The binder covered a mostly helical surface of the AhpD family alkylhydroperoxidase from Novispirillum itersonii, where hydrophobic side chains lie among small polar ones, with a basic residue toward either end. Binding was never measured, and every structure and outcome described here came from computational prediction.

Target sequence: MTALTTRFDIRATNPVLATTLYSVTLMLDKTRFGKRLKHLMDLKISHLNGCLFCIEKHSGEGTEDGIPAETLTLMAGDDWQASPLLTDAEKEAIGWADGLTRGMDEAETDTRLARLRLHYPEQDIGTLIMITAMMNAWNRVGRAGYSHAQPDHSAA

Starting minibinder, 88 residues: SAKKKVLERAANAAVKVLKKAPKDEKNEDVLDRALKAVKKVVDKADEVSDKDKKTILGVLNSALKPLIAMRYDDVDFDDFMKKIVDFQ

In silico complex, binder last:
């Protein structure tokens, strides 16, 4: 575990706004996705956005909720797409999170939404959109709030 | 810290209101009663500044709105509020 230097702590400067954002996260954790799929989506998005604090935090939470390490590790790369460790429904949700995070054109967005509808009712799709949006927001907060600069090892 | 201890006491007062609220009560009425309970704790807390009192009131107002909206979904009020207090 690499200790990250705090750059800017919005909990200290804007506690009400930060709490409002965190309250939405707690509501998403309460959904039927909170014990597994949300952890996987959060990890995938955090890897895509390079938020080291978020990766460590969500890896720990996924482990705590019983997700095997090999399944969590899949979120770091592209091998998840073919893995038998994920269901087809989970792959569509993770692919949705990946696509929304990277950016999709209109045709791809329509195609992915149609595939989500094969697995999820409309309210669940709304939840998956919100999970993606919220983790992207926390990744920006985490990247702004923690320095990712490598320690200077030169003792000269 | 005194601020975090007052926040926790006020949060616990609000949770007691939520646990007793009838299921068919309007959300805005439950919120109003929970915030009055919070205000009673905060107003008596001489160990914190007026700025900290406003922050505690604002933080709990922000947390209580979604919590009250979810109260039919088998939400653990104590756990939710503990996470809010710990987040601060």
């Amino acid at each position: 575990m690499t200790a990250l230097t705090t750059r800017f702590d919005i909990r200290a400067t804007n506690p009400v706004l930060a709490t409002t954002l965190y309250s939405v996260t707690l509501m998403l954790d309460k959904t039927r996705f909170g014990k597994r799929l949300k952890h996987l989506m959060d990890l995938k998005i955090s890897h895509l956005n390079g938020c080291l604090f978020c990766i460590e935090k969500h890896s720990g939470e996924g482990t705590e909720d019983g997700i095997p390490a090999e399944t969590l590790t899949l979120m770091a790369g592209d091998d998840w797409q073919a893995s038998p460790l994920l269901t087809d429904a989970e792959k569509e949700a993770i692919g949705w999170a990946d696509g929304l995070t990277r950016g999709m054109d209109e045709a791809e967005t329509d195609t992915r939404l149609a595939r989500l509808r094969l697995h999820y009712p409309e309210q669940d799709i709304g939840t998956l959109i919100m999970i993606t949006a919220m983790m992207n927001a926390w990744n920006r907060v985490g990247r702004a709030g923690y320095s990712h600069a490598q320690p200077d090892h030169s003792a000269a | 810290s005194a601020k975090k201890k007052v926040l926790e006491r006020a949060a616990n007062a609000a949770v007691k209101v939520l646990k007793k609220a009838p299921k068919d009560e309007k959300n805005e009425d439950v919120l109003d009663r929970a915030l009055k309970a919070v205000k009673k704790v905060v107003d008596k807390a001489d160990e914190v500044s007026d700025k900290d009192k406003k922050t505690i009131l604002g933080v709990l107002n922000s947390a209580l709105k979604p919590l009250i909206a979810m109260r039919y979904d088998d939400v653990d009020f104590d756990d939710f509020m503990k996470k809010i207090v710990d987040f601060q």

The binder used its third and fourth helices. Along helix 3, T55 and V59 lay against target P15, S62 hydrogen-bonded to target T20, and P66 and M70 met target M27. On helix 4, F80, K83 and I84 gathered around target L26, while F87 sat among target R11, A18, Y22 and W138.

The first mutant, S62A/Q88N, ranked higher than the start and became the current lead. Alanine gave up the hydrogen bond to target T20 and only grazed the surface, while the shorter amide at the C-terminus kept a hydrogen bond to target T19. Binder V59 also lost touch with target V16. The serine's bond may not have repaid the cost of desolvating its hydroxyl, but neither mutation was tested alone.

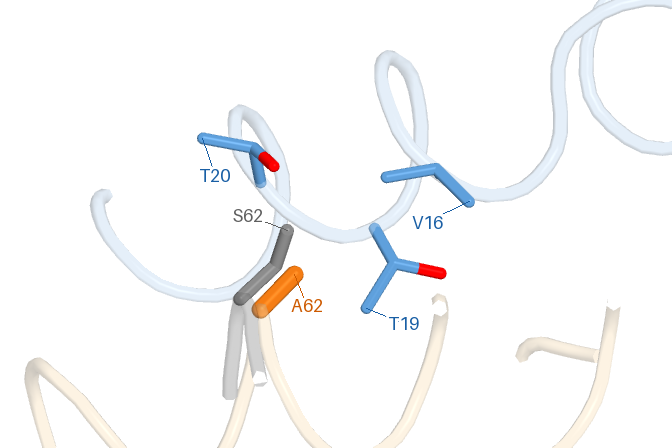
S62A beside target V16, T19 and T20, with the old side chain in gray, the new in orange and target residues in blue. These views use one predicted model apiece and draw its polar contacts as dashes; the text follows the consensus of the predictions, so the two can differ.

K54Q/V59M left predicted binding essentially unchanged and was not kept. Both positions are on helix 3, but residue 54 had no lasting contact with the target in either form. The longer methionine added target V16 to valine's contacts with P15 and T19, and binder I84 picked up target S23, without any evident net benefit.

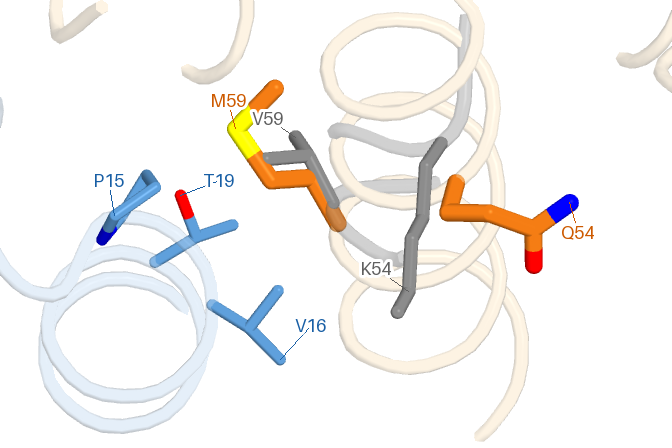
V59M and K54Q, shown with target P15, V16 and T19.

E28Q/V59M/M70I ranked about level with the current lead, which stayed in place. M59 again reached target V16, and binder I84 again met target S23. Isoleucine at 70 touched target K30 as well as M27, while residue 28 on helix 2 stayed out of the interface. A wider set of contacts did not by itself raise the ranking.

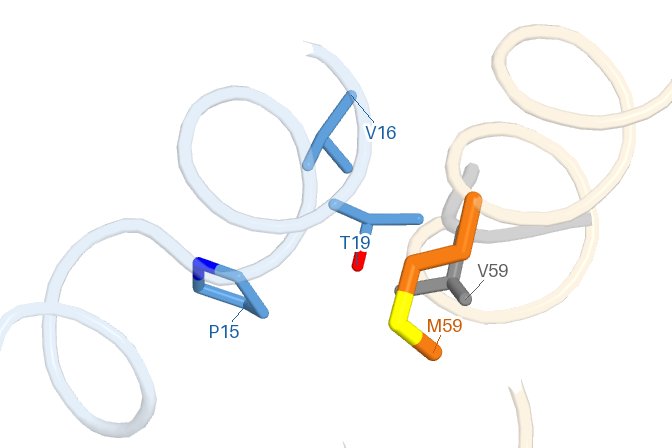
V59M next to target P15, V16 and T19.

K83F/I84L/N88E produced a large predicted loss. In the current lead, K83 had rested on target L26, I84 had fitted against target T19, Y22 and L26, and N88 had hydrogen-bonded to target T19. The mutant could not be placed reliably, so its contacts are unknown. Removing a positive charge near target K30 might have seemed helpful, but changing shape and charge across the binder's C-terminal end probably cost more.

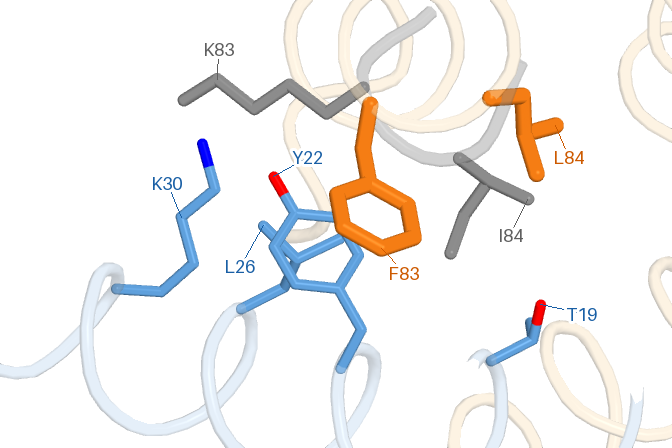
K83F and I84L laid onto the current lead's pose, with target T19, Y22, L26 and K30.

With A62S/A63N/F87L, predicted affinity decreased sharply, and no convincing binding mode emerged. F87 had made a backbone hydrogen bond to target R11 and nestled against target R11, A18, Y22 and W138. Leucine is hydrophobic but lacks the broad ring that suits such aromatic neighbors. The two helix 3 alanines, which had skimmed the surface around target T19, also became polar, so the loss cannot be assigned to F87L alone.

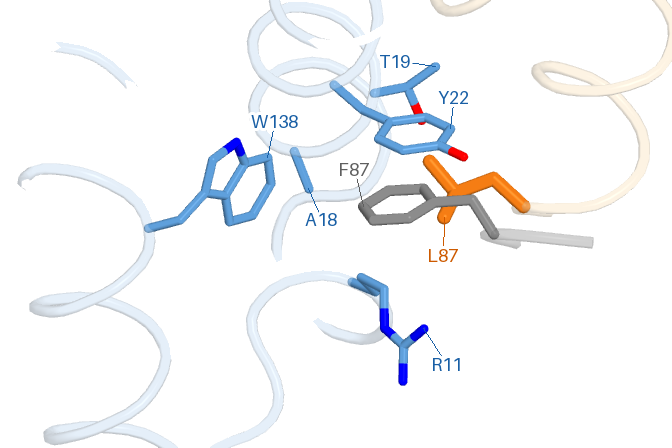
F87L among target R11, A18, T19, Y22 and W138.

A62Y/F87E ranked far lower than the current lead. The modelled complex was too uncertain to read, but the old contacts suggest two problems. Tyrosine put a large ring where alanine had already been brushing the target helix, and glutamate put a charge where phenylalanine had lain against target Y22 and W138. Any attraction to target R11 apparently did not compensate.

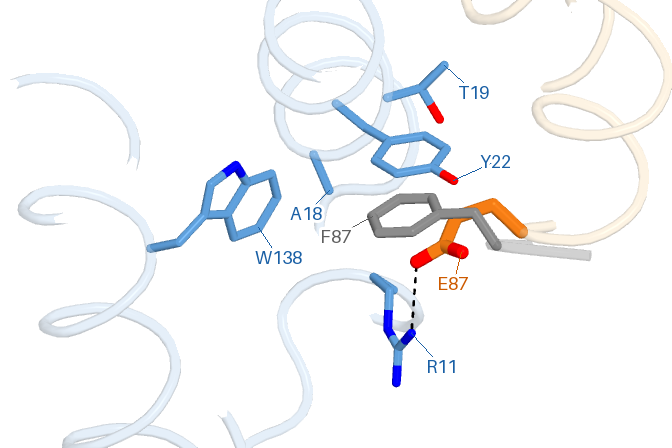
F87E with target R11, A18, T19, Y22 and W138.

V59M/P66A/F77P improved predicted binding, and all three mutations were carried forward. M59 added target V16 as before, and A66 lay against target S23 as well as M27. Binder M70 and the loop residue V75 both gained contact with target K30, while position 77 on helix 4 made no persistent contact before or after. Since V59M had appeared in two neutral mutants, the proline changes are the likelier cause. Proline strains the middle of a helix but is tolerated near its start, so these changes may have let the binder settle better.

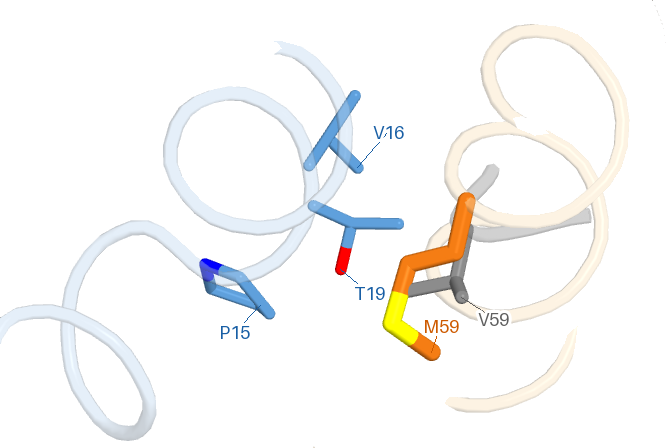
V59M alongside target P15, V16 and T19.

For E28Q/D29S/I68V, predicted binding was about the same, and the current lead stood. Neither the two acidic positions on helix 2 nor residue 68 on helix 3 engaged the target, before or after mutation. Binder A66 lost its contact with target S23 at no apparent cost.

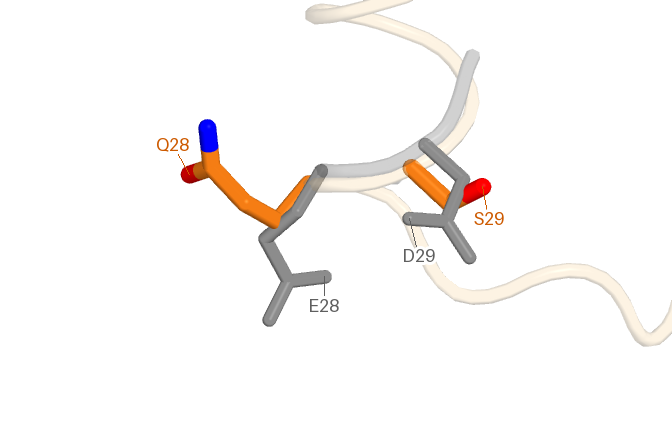
E28Q and D29S, with no target residue near enough to draw.

K65S/D79E was expected to be a weaker binder and was dropped. On helix 4, glutamate preserved the salt bridge that D79 had made with target K30, and residue 65 on helix 3 had no stable target contact in either form. Binder A66 slipped off target S23, but that had also happened in the preceding neutral mutant. The contacts do not explain this loss.

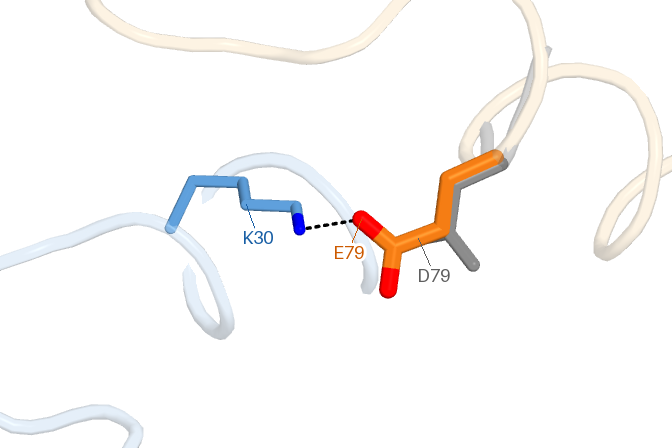
D79E opposite target K30.

A62M/M70F/F87D greatly reduced predicted binding and left the binder without a dependable placement. A62 had been sitting against target T20, and M70 against target M27 and K30, so larger side chains may have crowded both sites. Aspartate at 87 also replaced the aromatic ring with a short, charged group, a poor chemical match for target A18, Y22 and W138.

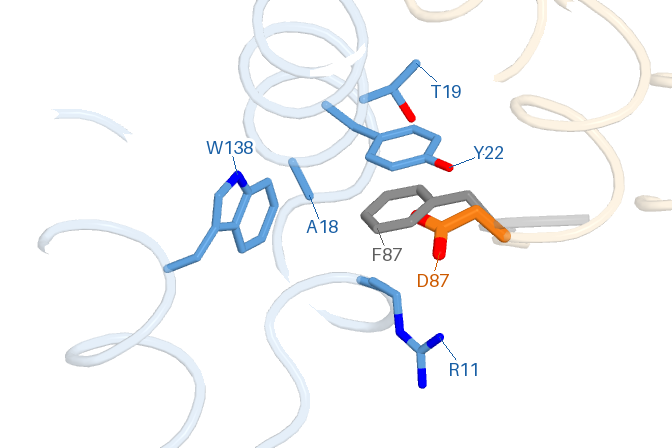
F87D laid onto the current lead's pose, with target R11, A18, T19, Y22 and W138.

K3R/I56V/D79E brought a predicted gain and became the current lead. On helix 1, arginine settled against target P15, which lysine had only brushed. Residue 56 on helix 3 stayed off the target, E79 kept the salt bridge to target K30, and binder F87 added target T19. The broad guanidinium group at position 3 is a plausible contributor, though an indirect effect of I56V is possible. D79E had now appeared in both a loss and a gain, which suggests that its partners made the difference.

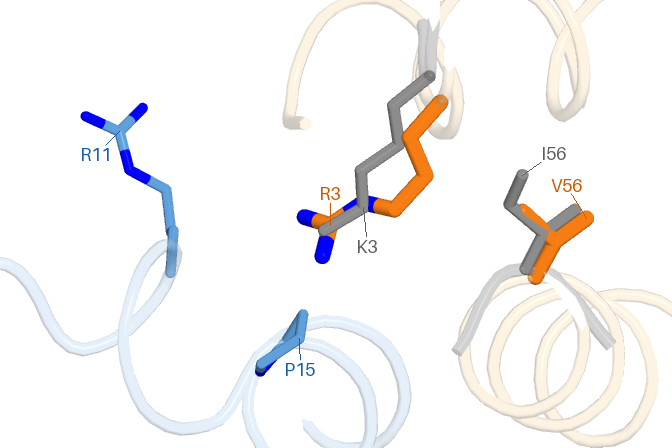
K3R and I56V, shown with target R11 and P15.

K23D/M70I/D78E made no appreciable difference to the ranking and was set aside. Isoleucine covered target M27 and K30 just as methionine had. Binder residues 23, in a loop, and 78, on helix 4, had no sustained contact with the target, and even the charge reversal at 23 seemed to be tolerated.

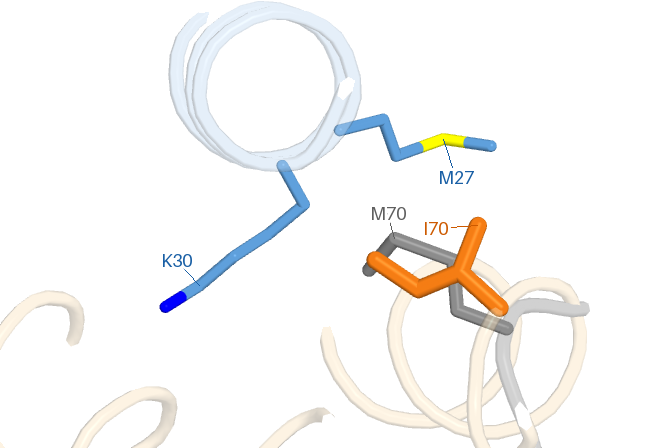
M70I beside target M27 and K30.

With M70I/D74G, predicted affinity held roughly steady, so the current lead was retained. Position 70 again kept target M27 and K30 as its partners, consistent with either aliphatic side chain suiting a methionine and the hydrocarbon stem of a lysine. Loop residue 74 did not engage the target as aspartate or glycine.

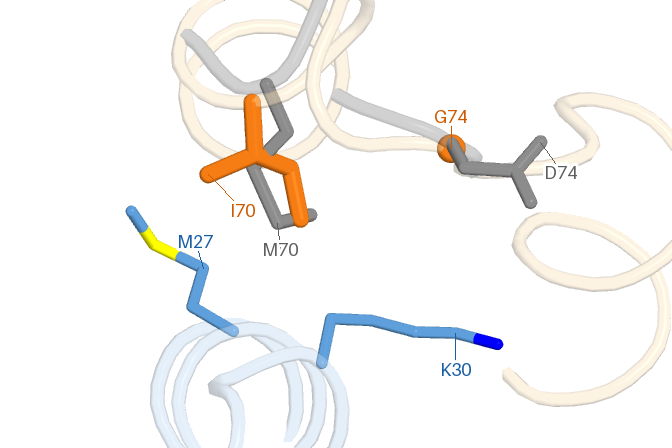
M70I and D74G, with target M27 and K30.

L18V/K26S/D29S ranked about the same as the current lead and was not adopted. These binder positions, on helix 1, the following loop and helix 2, all lay outside the interface. Binder F87 lost its contact with target T19, which suggests that this particular contact mattered little.

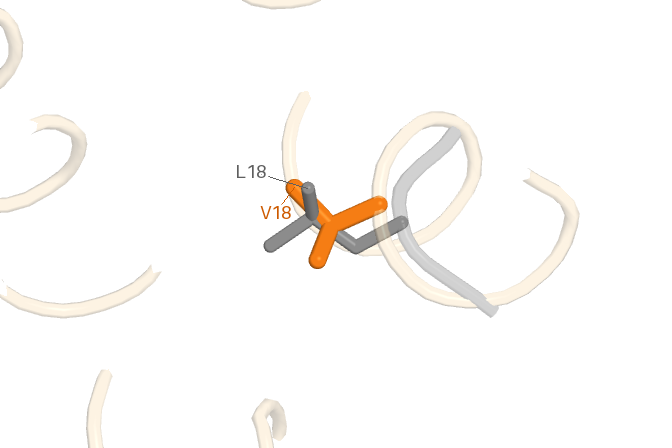
Binder mutation L18V, with no target residue within drawing range.

I68V/M70I gave neither a clear predicted gain nor a loss, and the current lead remained. Trimming residue 68 removed no target contact, and isoleucine at 70 once more stood in for methionine against target M27 and K30.

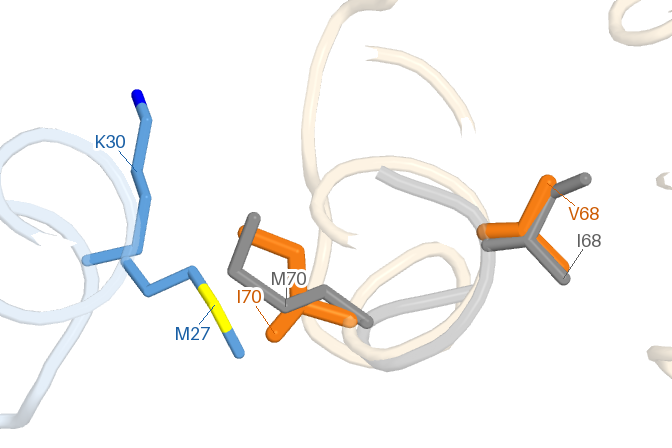
M70I and I68V, drawn with target M27 and K30.

A63T/A66M/K83S was expected to be a much weaker binder. T63 grazed target T19 in addition to S23, and M66 reached target V24 as well as S23 and M27. S83 still touched target L26 and no longer placed a like charge near target K30. These contacts look harmless and do not account for the loss. Extra bulk at 63 and 66 may have hindered the close approach of the helices, or serine may have covered target L26 less well than lysine's long stem.

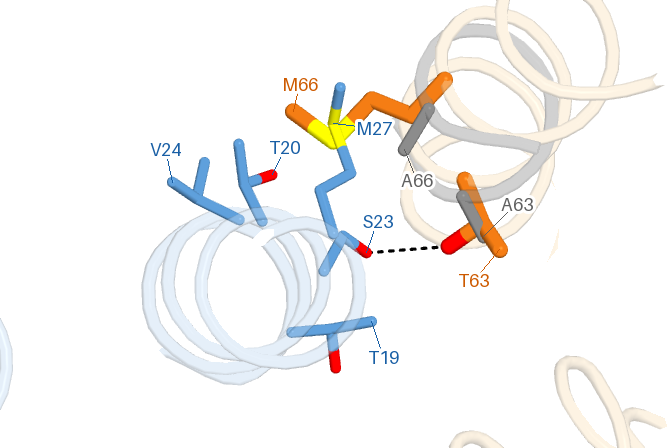
A66M and A63T facing target T19, T20, S23, V24 and M27.

A63L/K83F/F87L lowered predicted affinity steeply, and no trustworthy complex was obtained. The mutant enlarged an alanine that had just reached target S23, put a rigid ring where lysine had lain on target L26, and removed the ring beside target Y22 and W138. K83F and F87L had each appeared in an earlier large loss, though never alone.

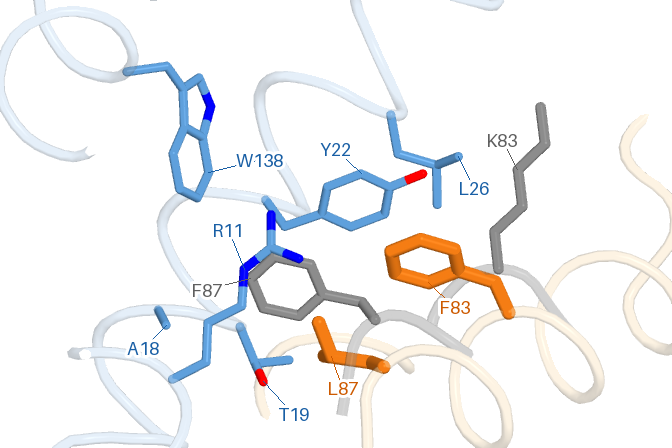
F87L and K83F with target R11, A18, T19, Y22, L26 and W138.

The best design overall was therefore the one reached with K3R/I56V/D79E. It differed from the start by K3R/I56V/V59M/S62A/P66A/F77P/D79E/Q88N, ranked far higher, and had a confidently predicted interface.

Final sequence: SARKKVLERAANAAVKVLKKAPKDEKNEDVLDRALKAVKKVVDKADEVSDKDKKTVLGMLNAALKALIAMRYDDVDPDEFMKKIVDFN

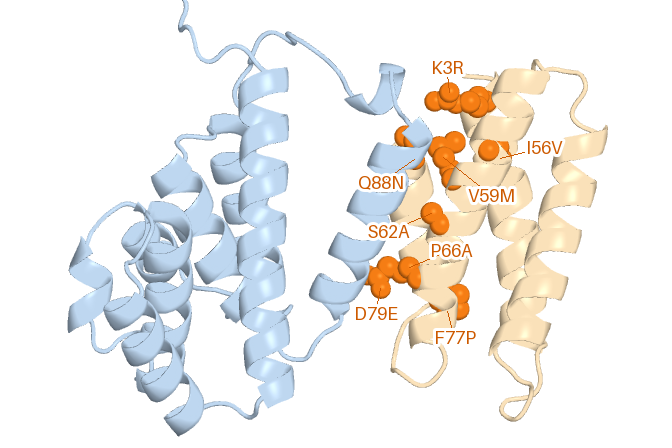
The whole final complex, with the target in pale blue, the binder in pale orange and side chains that differ from the start as orange spheres.

Taken together, the predictions favored a close-fitting, largely hydrophobic face on binder helices 3 and 4. At one end, that meant phenylalanine at 87 against target R11, A18, Y22 and W138, with R3, T55 and M59 around target P15 and an amide at 88 bonded to target T19. In the middle, they favored alanines at 62, 63 and 66, opposite target T20, S23 and M27. At the other end, F80, K83 and I84 covered target L26, methionine or isoleucine at 70 served equally against target M27, and V75 and an acidic residue at 79 met target K30.

The combinations to avoid were those that replaced F87 with leucine or an acid, added bulk at 62, 63 or 66, or replaced K83, including together with I84 and N88. All of these came with large predicted losses, although always in mutants with several changes. Mutations away from the interface mostly left predicted binding unchanged, and extra contacts alone were no assurance of a predicted gain.